# A nanobody against a bacterial MoaD/ThiS family protein

The target was a bacterial MoaD/ThiS family protein, or possibly one domain of it: MKIQAKSFFTVLSGGRPTIKVFDMPEGTTAEEVIREMKIDMSDGAIILINGRPSNEKSVLREGDDFAVMPPVSAA

The starting binder was a 116-residue nanobody: QVQLQESGGGLVQAGGSLRLSCVASGRISDNNFMVWFRQAPGKERKFVAAIFRTLIYLAESVKGRFTISRDNAKNTVHLQMNSLKPEDTAVYYCHSLSIKTDGEYWGKGTQVTVSS

Computed backbone of the complex, before any changes:
């Protein structure tokens, strides 16, 4: 299953979004993708699957858009 | 294709205010992360502020002085800059990032100069 993931955490540092494509097993969750992206979730994150708010336990499907945004407090 | 155009820059005394506008010529949706960056001569580009739907992000150096807002009906993002300081002197760029597509757009920038 191929997942294109975007992280917007690096934008707050003046950079561009991090964009990666992962080949992950079916049943992969959002938190597993976040771990592969090496994103620190200790302050939380905003998870969007196909543009809709989701949580770290949400299961991804083939062709899903995955985006992770920093928490407002991290700005 | 989307084009971004900034306006509202200029020369202002320290303690003054300016209001920047960024007008998009094409469709901007609530899937677009709208960002203001600034770049001083010889320095790296730095994050200033961003808005995504109801989420507002502000750099620590501008909290309490700058506000960001978005008017979706006019495809416009505003940066209200108050209590300006000489260190705010930079070219300010508007930037659009999509959470769904590879669409990424930059404005040409507007100069802000704050004199003491």

Numbering runs sequentially along each chain, without an antibody scheme. Every structure and outcome here was computed, and none has been tested at the bench.

The site on the target was largely hydrophobic. F8, V11, L12 and P17 came from loops, I46, L48 and M69 from strands, and P70, V72 and A75 from the C-terminal stretch. K6 and R16 added positive charge.

In the starting model, the binder's F33 (CDR1), L97 and I99 (CDR3) gathered around target F8, while its framework residues F37 and F47 met target V11 and L12. From CDR2, F52 lay against target L48 and M69, and Y57 reached the target's C-terminal stretch. This design was the first lead, and each mutant was built on the current lead and compared with it.

## 1. D to T at position 102

With D to T at position 102 in place, the binder was predicted to underperform the current lead. In CDR3, the aspartate had only grazed target Q4 and K6, and the threonine just brushed K6 and I19. Giving up a negative charge near a lysine, with no real packing in return, may explain the loss.

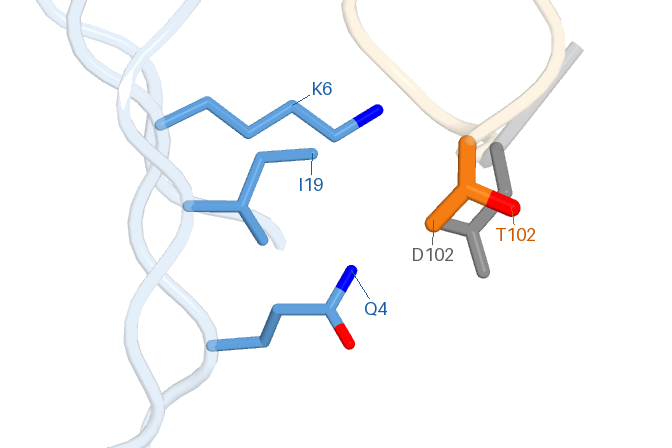
D to T at position 102, with the old side chain gray, the new one orange, and target Q4, K6 and I19 blue. Only one of the repeated predictions is pictured each time, with dashes for its possible hydrogen bonds; only those that persist from model to model count as bonds in the text.

## 2. V to E at position 35

Modelling placed V to E at position 35 far below the current lead. This CDR1 valine had rested against target V11, and with glutamate there was no reliable binding pose. Burying a carboxylate against a hydrocarbon side chain probably cost too much in lost hydration.

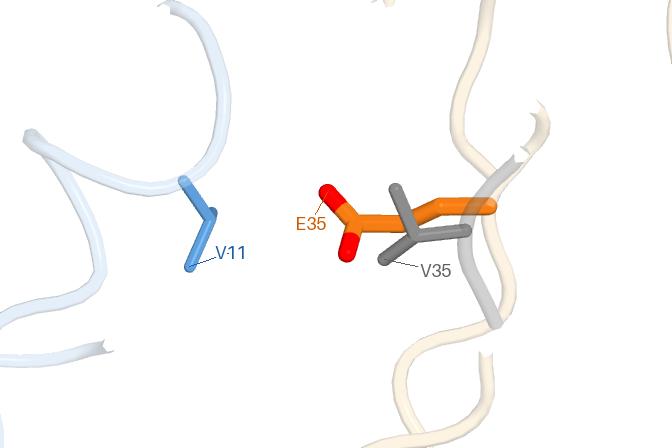
V to E at position 35, beside target V11.

## 3. Y to V at position 57 and I to Y at position 99

Together, Y to V at position 57 and I to Y at position 99 sharply lowered predicted affinity. Binder Y57 had contacted target L12, P70, V72 and A75 and hydrogen-bonded to the P70 backbone, while binder I99 had leaned on target F8. The mutant could not be placed with confidence. Valine lacks tyrosine's reach and hydroxyl, but a ring at 99 might also have crowded the interface.

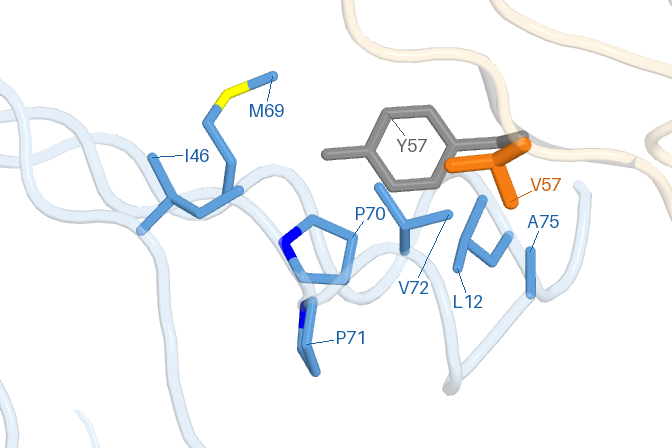
Y to V at position 57, overlaid on the earlier pose, with target L12, P70, V72 and A75.

## 4. I to F at position 56

Carrying I to F at position 56, the binder fell short of the current lead in the prediction. The CDR2 isoleucine had hardly reached target V72, whereas the phenylalanine settled against target A75. That apparent gain in contact does not explain the result.

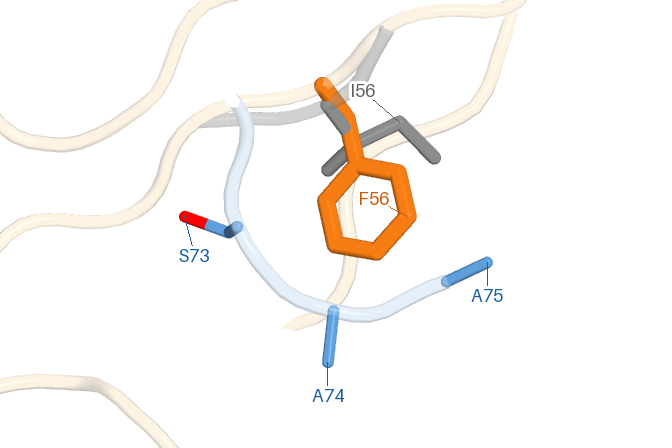
I to F at position 56, near target S73, A74 and A75.

## 5. L to P at position 97 and E to N at position 104

The calculation put L to P at position 97 with E to N at position 104 far behind the current lead. In CDR3, L97 had covered target F8, V11 and P17, and E104 had formed a salt bridge with target R16. No convincing pose remained. Proline may have distorted the loop, and asparagine removed the charge, but this mutant could not separate the two effects.

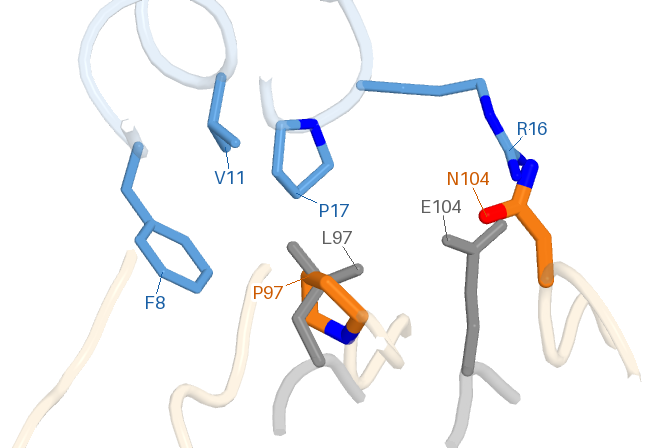
L to P at position 97 and E to N at position 104, overlaid on the earlier pose, with target F8, V11, R16 and P17.

## 6. L to V at position 97

Changing L to V at position 97 raised predicted affinity, and this mutant became the current lead. Valine kept the same target partners, F8, V11 and P17. Elsewhere, binder F37 gained target L12 and S13, and binder F47 gained target A75. Binder V35 lost target V11, and the backbones of binder S98 and T101 lost their hydrogen bonds to target K6. The shorter side chain may have let the framework seat more closely, outweighing those losses.

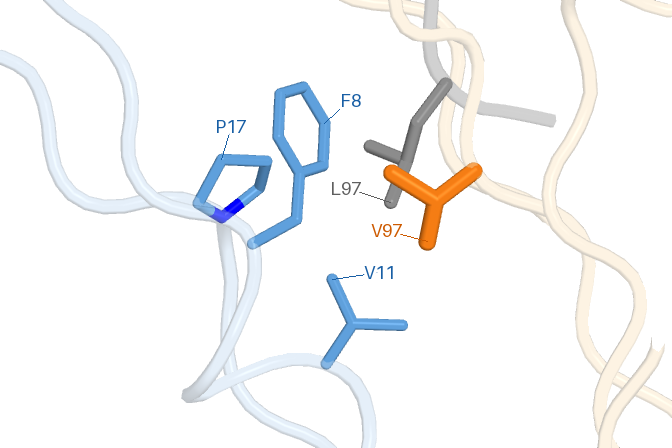
L to V at position 97, among target F8, V11 and P17.

## 7. D to T at position 102, alongside V97

With D to T at position 102 added to the V97 design, the binder outperformed the current lead in the model and replaced it. Aspartate had made a backbone hydrogen bond to target R16. Threonine instead nestled against target K6, P17 and I19, and the backbone of binder K100 gained a hydrogen bond to K6. The same mutation had hurt in mutant 1, so V97 seems to have repositioned the loop enough for threonine to pack.

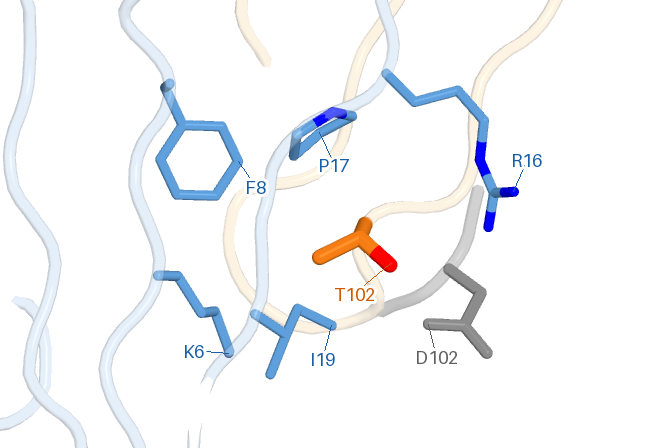
D to T at position 102, with target K6, F8, R16, P17 and I19.

## 8. R to N at position 53

Modelled against the target, R to N at position 53 came in below the current lead. The CDR2 arginine had hydrogen-bonded to the backbone of target G51. Asparagine, probably too short to reach, made no lasting contact, and a new contact between binder F33 and target P70 did not compensate.

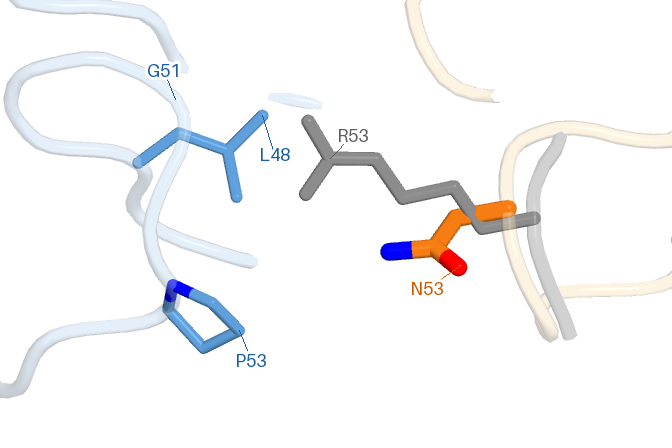
R to N at position 53, near target L48, G51 and P53.

## 9. R to D at position 53

The effect of R to D at position 53 was to lower predicted affinity. The bond to target G51 again disappeared with no steady replacement, although binder F33 gained packing with target P70, and binder E104 with target R16. Since a neutral and an acidic replacement both did worse, the likely common cause was losing arginine's long hydrogen-bond donor.

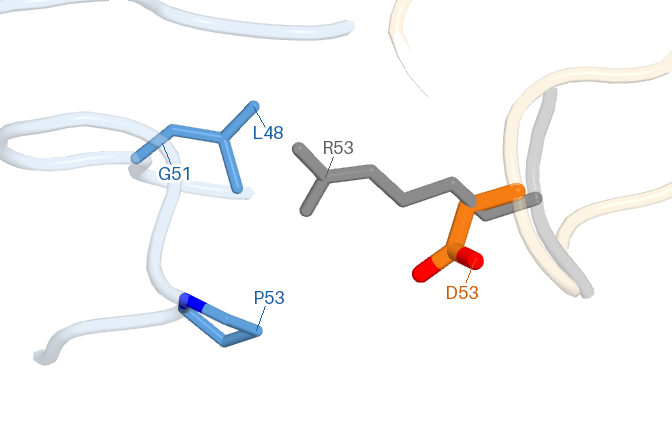
R to D at position 53, near target L48, G51 and P53.

## 10. F to R at position 33 and Y to V at position 57

With F to R at position 33 and Y to V at position 57, the binder was predicted to do far worse than the current lead. Binder F33 had sat among target F8, V11 and M69, and binder Y57 had spanned target L12 and the C-terminal stretch. With both rings gone and a charge facing hydrophobic residues, no trustworthy pose emerged. Either mutation could have been responsible.

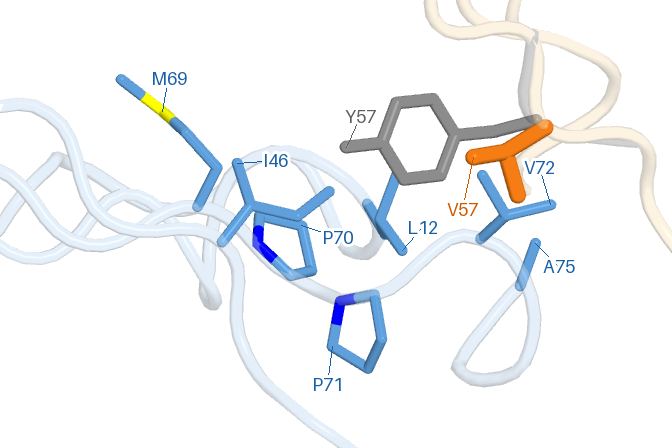
Y to V at position 57, superposed on the earlier pose, with target L12, P70, P71, V72 and A75.

## 11. F to G at position 33 and A to D at position 50

The prediction ranked F to G at position 33 with A to D at position 50 far beneath the current lead. Glycine removed the ring that had met target F8, V11 and M69, while aspartate put a charge into CDR2 where alanine had skimmed target L12. The binding pose became uncertain, plausibly through a cavity, a buried charge or both.

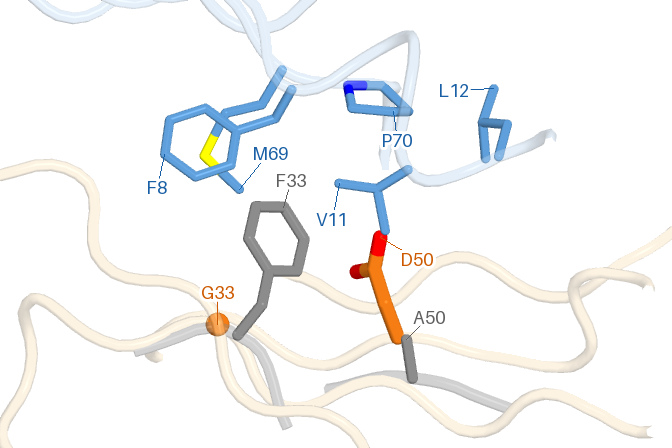
F to G at position 33 and A to D at position 50, superposed on the earlier pose, with target F8, V11, L12 and M69.

## 12. L to I at position 55 and I to A at position 99

Combining L to I at position 55 with I to A at position 99 greatly reduced expected affinity. In CDR2, residue 55 still contacted target I46. Alanine at 99 kept the backbone bond to target K6 and the contact with F8, but no longer reached M69. Binder T102 also lost target P17 and I19, while binder R53 and E104 gained packing with target G51 and R16, respectively. This suggested a loosened CDR3, though the change at 55 could have contributed.

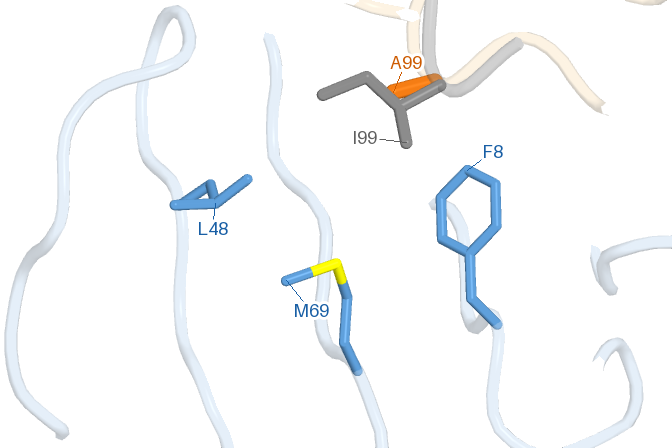
I to A at position 99, with target F8, L48 and M69.

## 13. V to W at position 97

With V to W at position 97, the modelled binder trailed the current lead by a wide margin. Tryptophan kept target F8 and P17 but exchanged V11 for K6. Binder V35, S98 and I99 gained contacts with target V11, K6 and A67, respectively, yet binder F33 lost target V11 and binder F37 lost target L12 and S13. The bulky indole probably undid the seating that valine had allowed.

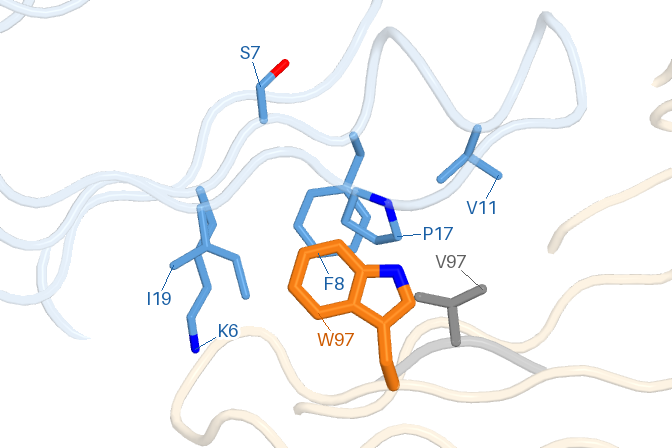
V to W at position 97, with target K6, F8, V11 and P17.

## 14. F to W at position 33 and K to L at position 100

Modelling placed F to W at position 33 with K to L at position 100 above the current lead, and both were carried forward. Tryptophan retained target F8, V11 and M69 and extended to P70, while leucine in CDR3 kept the backbone bond to target K6. Binder L55 picked up target V72 and binder E104 packed against target R16, although binder I99 lost target M69. The larger ring is an attractive explanation, but removing a positive charge near target K6 may also have helped.

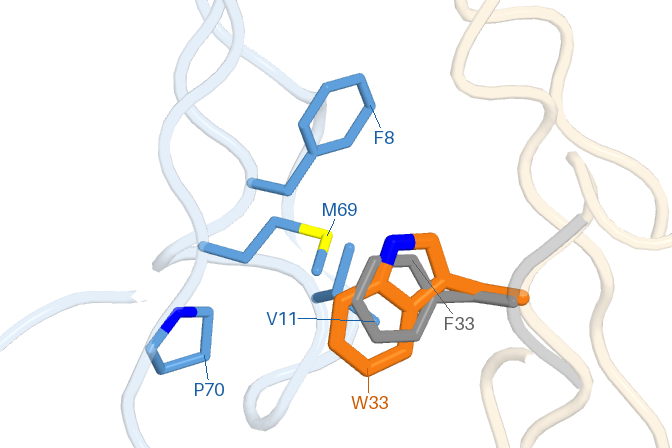
F to W at position 33, among target F8, V11, M69 and P70.

## 15. A to V at position 50 and E to Y at position 104

Introducing A to V at position 50 and E to Y at position 104 cut predicted affinity steeply. Valine now pressed on target L12. Tyrosine gave up the salt bridge to lie against target G15 and R16 and hydrogen-bond to the G14 backbone. Meanwhile, binder F47, L55 and Y57 lost target A75, I46 and L12, respectively. Extra bulk at 50 may have displaced these neighbours, although it was never tested alone.

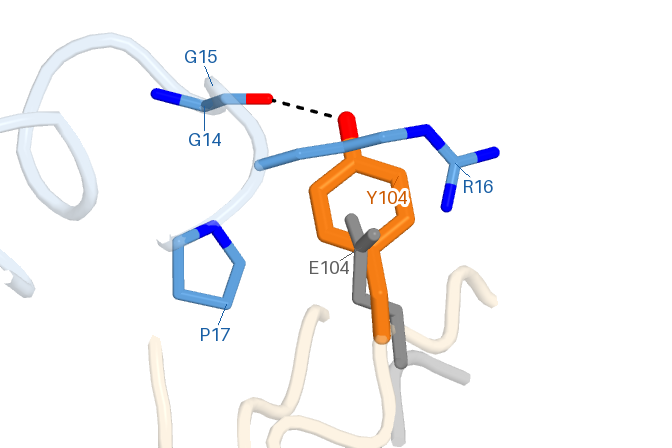
E to Y at position 104, with target G14, G15, R16 and P17.

## 16. F to L at position 52 and S to H at position 98

With F to L at position 52 and S to H at position 98, the binder roughly matched the current lead in the prediction, so neither was kept. Leucine held target M69 but lost L48, and histidine in CDR3, like serine, scarcely met target F8. Binder I99 regained target M69 as binder L55 lost target V72, so small gains and losses may have cancelled.

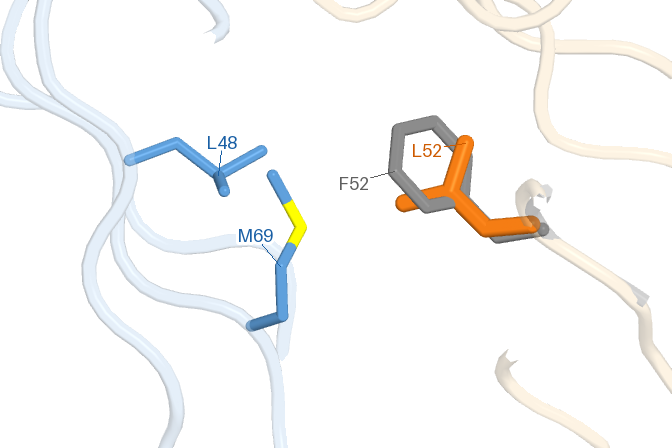
F to L at position 52, beside target L48 and M69.

## 17. E to A at position 104

The calculation put E to A at position 104 about level with the current lead, which stayed in place. Alanine gave up the salt bridge and nearly all contact with target R16. That ion pair apparently contributed little, as often happens when water competes for both charges.

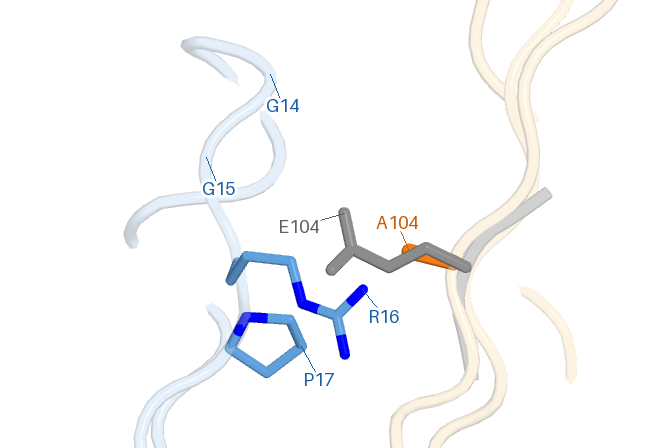
E to A at position 104, with target G14, G15, R16 and P17.

## The final design and what the target favored

The best design was mutant 14: QVQLQESGGGLVQAGGSLRLSCVASGRISDNNWMVWFRQAPGKERKFVAAIFRTLIYLAESVKGRFTISRDNAKNTVHLQMNSLKPEDTAVYYCHSVSILTTGEYWGKGTQVTVSS

It carried F to W at position 33, L to V at position 97, K to L at position 100 and D to T at position 102. It was predicted to bind far better than the starting nanobody, with a confidently modelled interface.

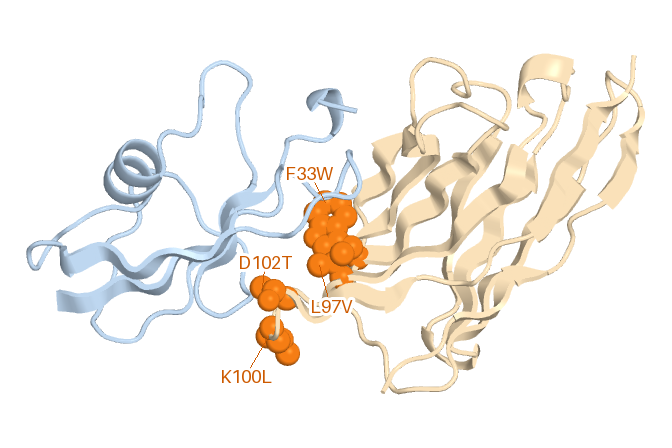
The final complex, with the target pale blue, the binder pale orange, and side chains that differ from the start as orange spheres.

The predictions favored closely fitted hydrophobic cover over target F8, V11, L12 and M69, supported by the binder's framework F37 and F47. The best binder had a large aromatic at 33, with tryptophan arriving alongside leucine at 100, and a compact valine at 97, which beat both leucine and tryptophan. Threonine at 102 helped only once V97 was present. Arginine was preferred at 53, probably for its reach to the target backbone. Binder Y57 and I99 also looked worth keeping, although they were changed only in double mutants.

The models tolerated losing the salt bridge at binder position 104, and accepted leucine at 52 together with histidine at 98. They disfavored glutamate at 35, phenylalanine at 56 and short polar residues at 53. On the less direct evidence of paired mutations, they also argued against removing the rings at 33 or 57, placing proline at 97, or putting anything charged or bulkier than alanine at 50.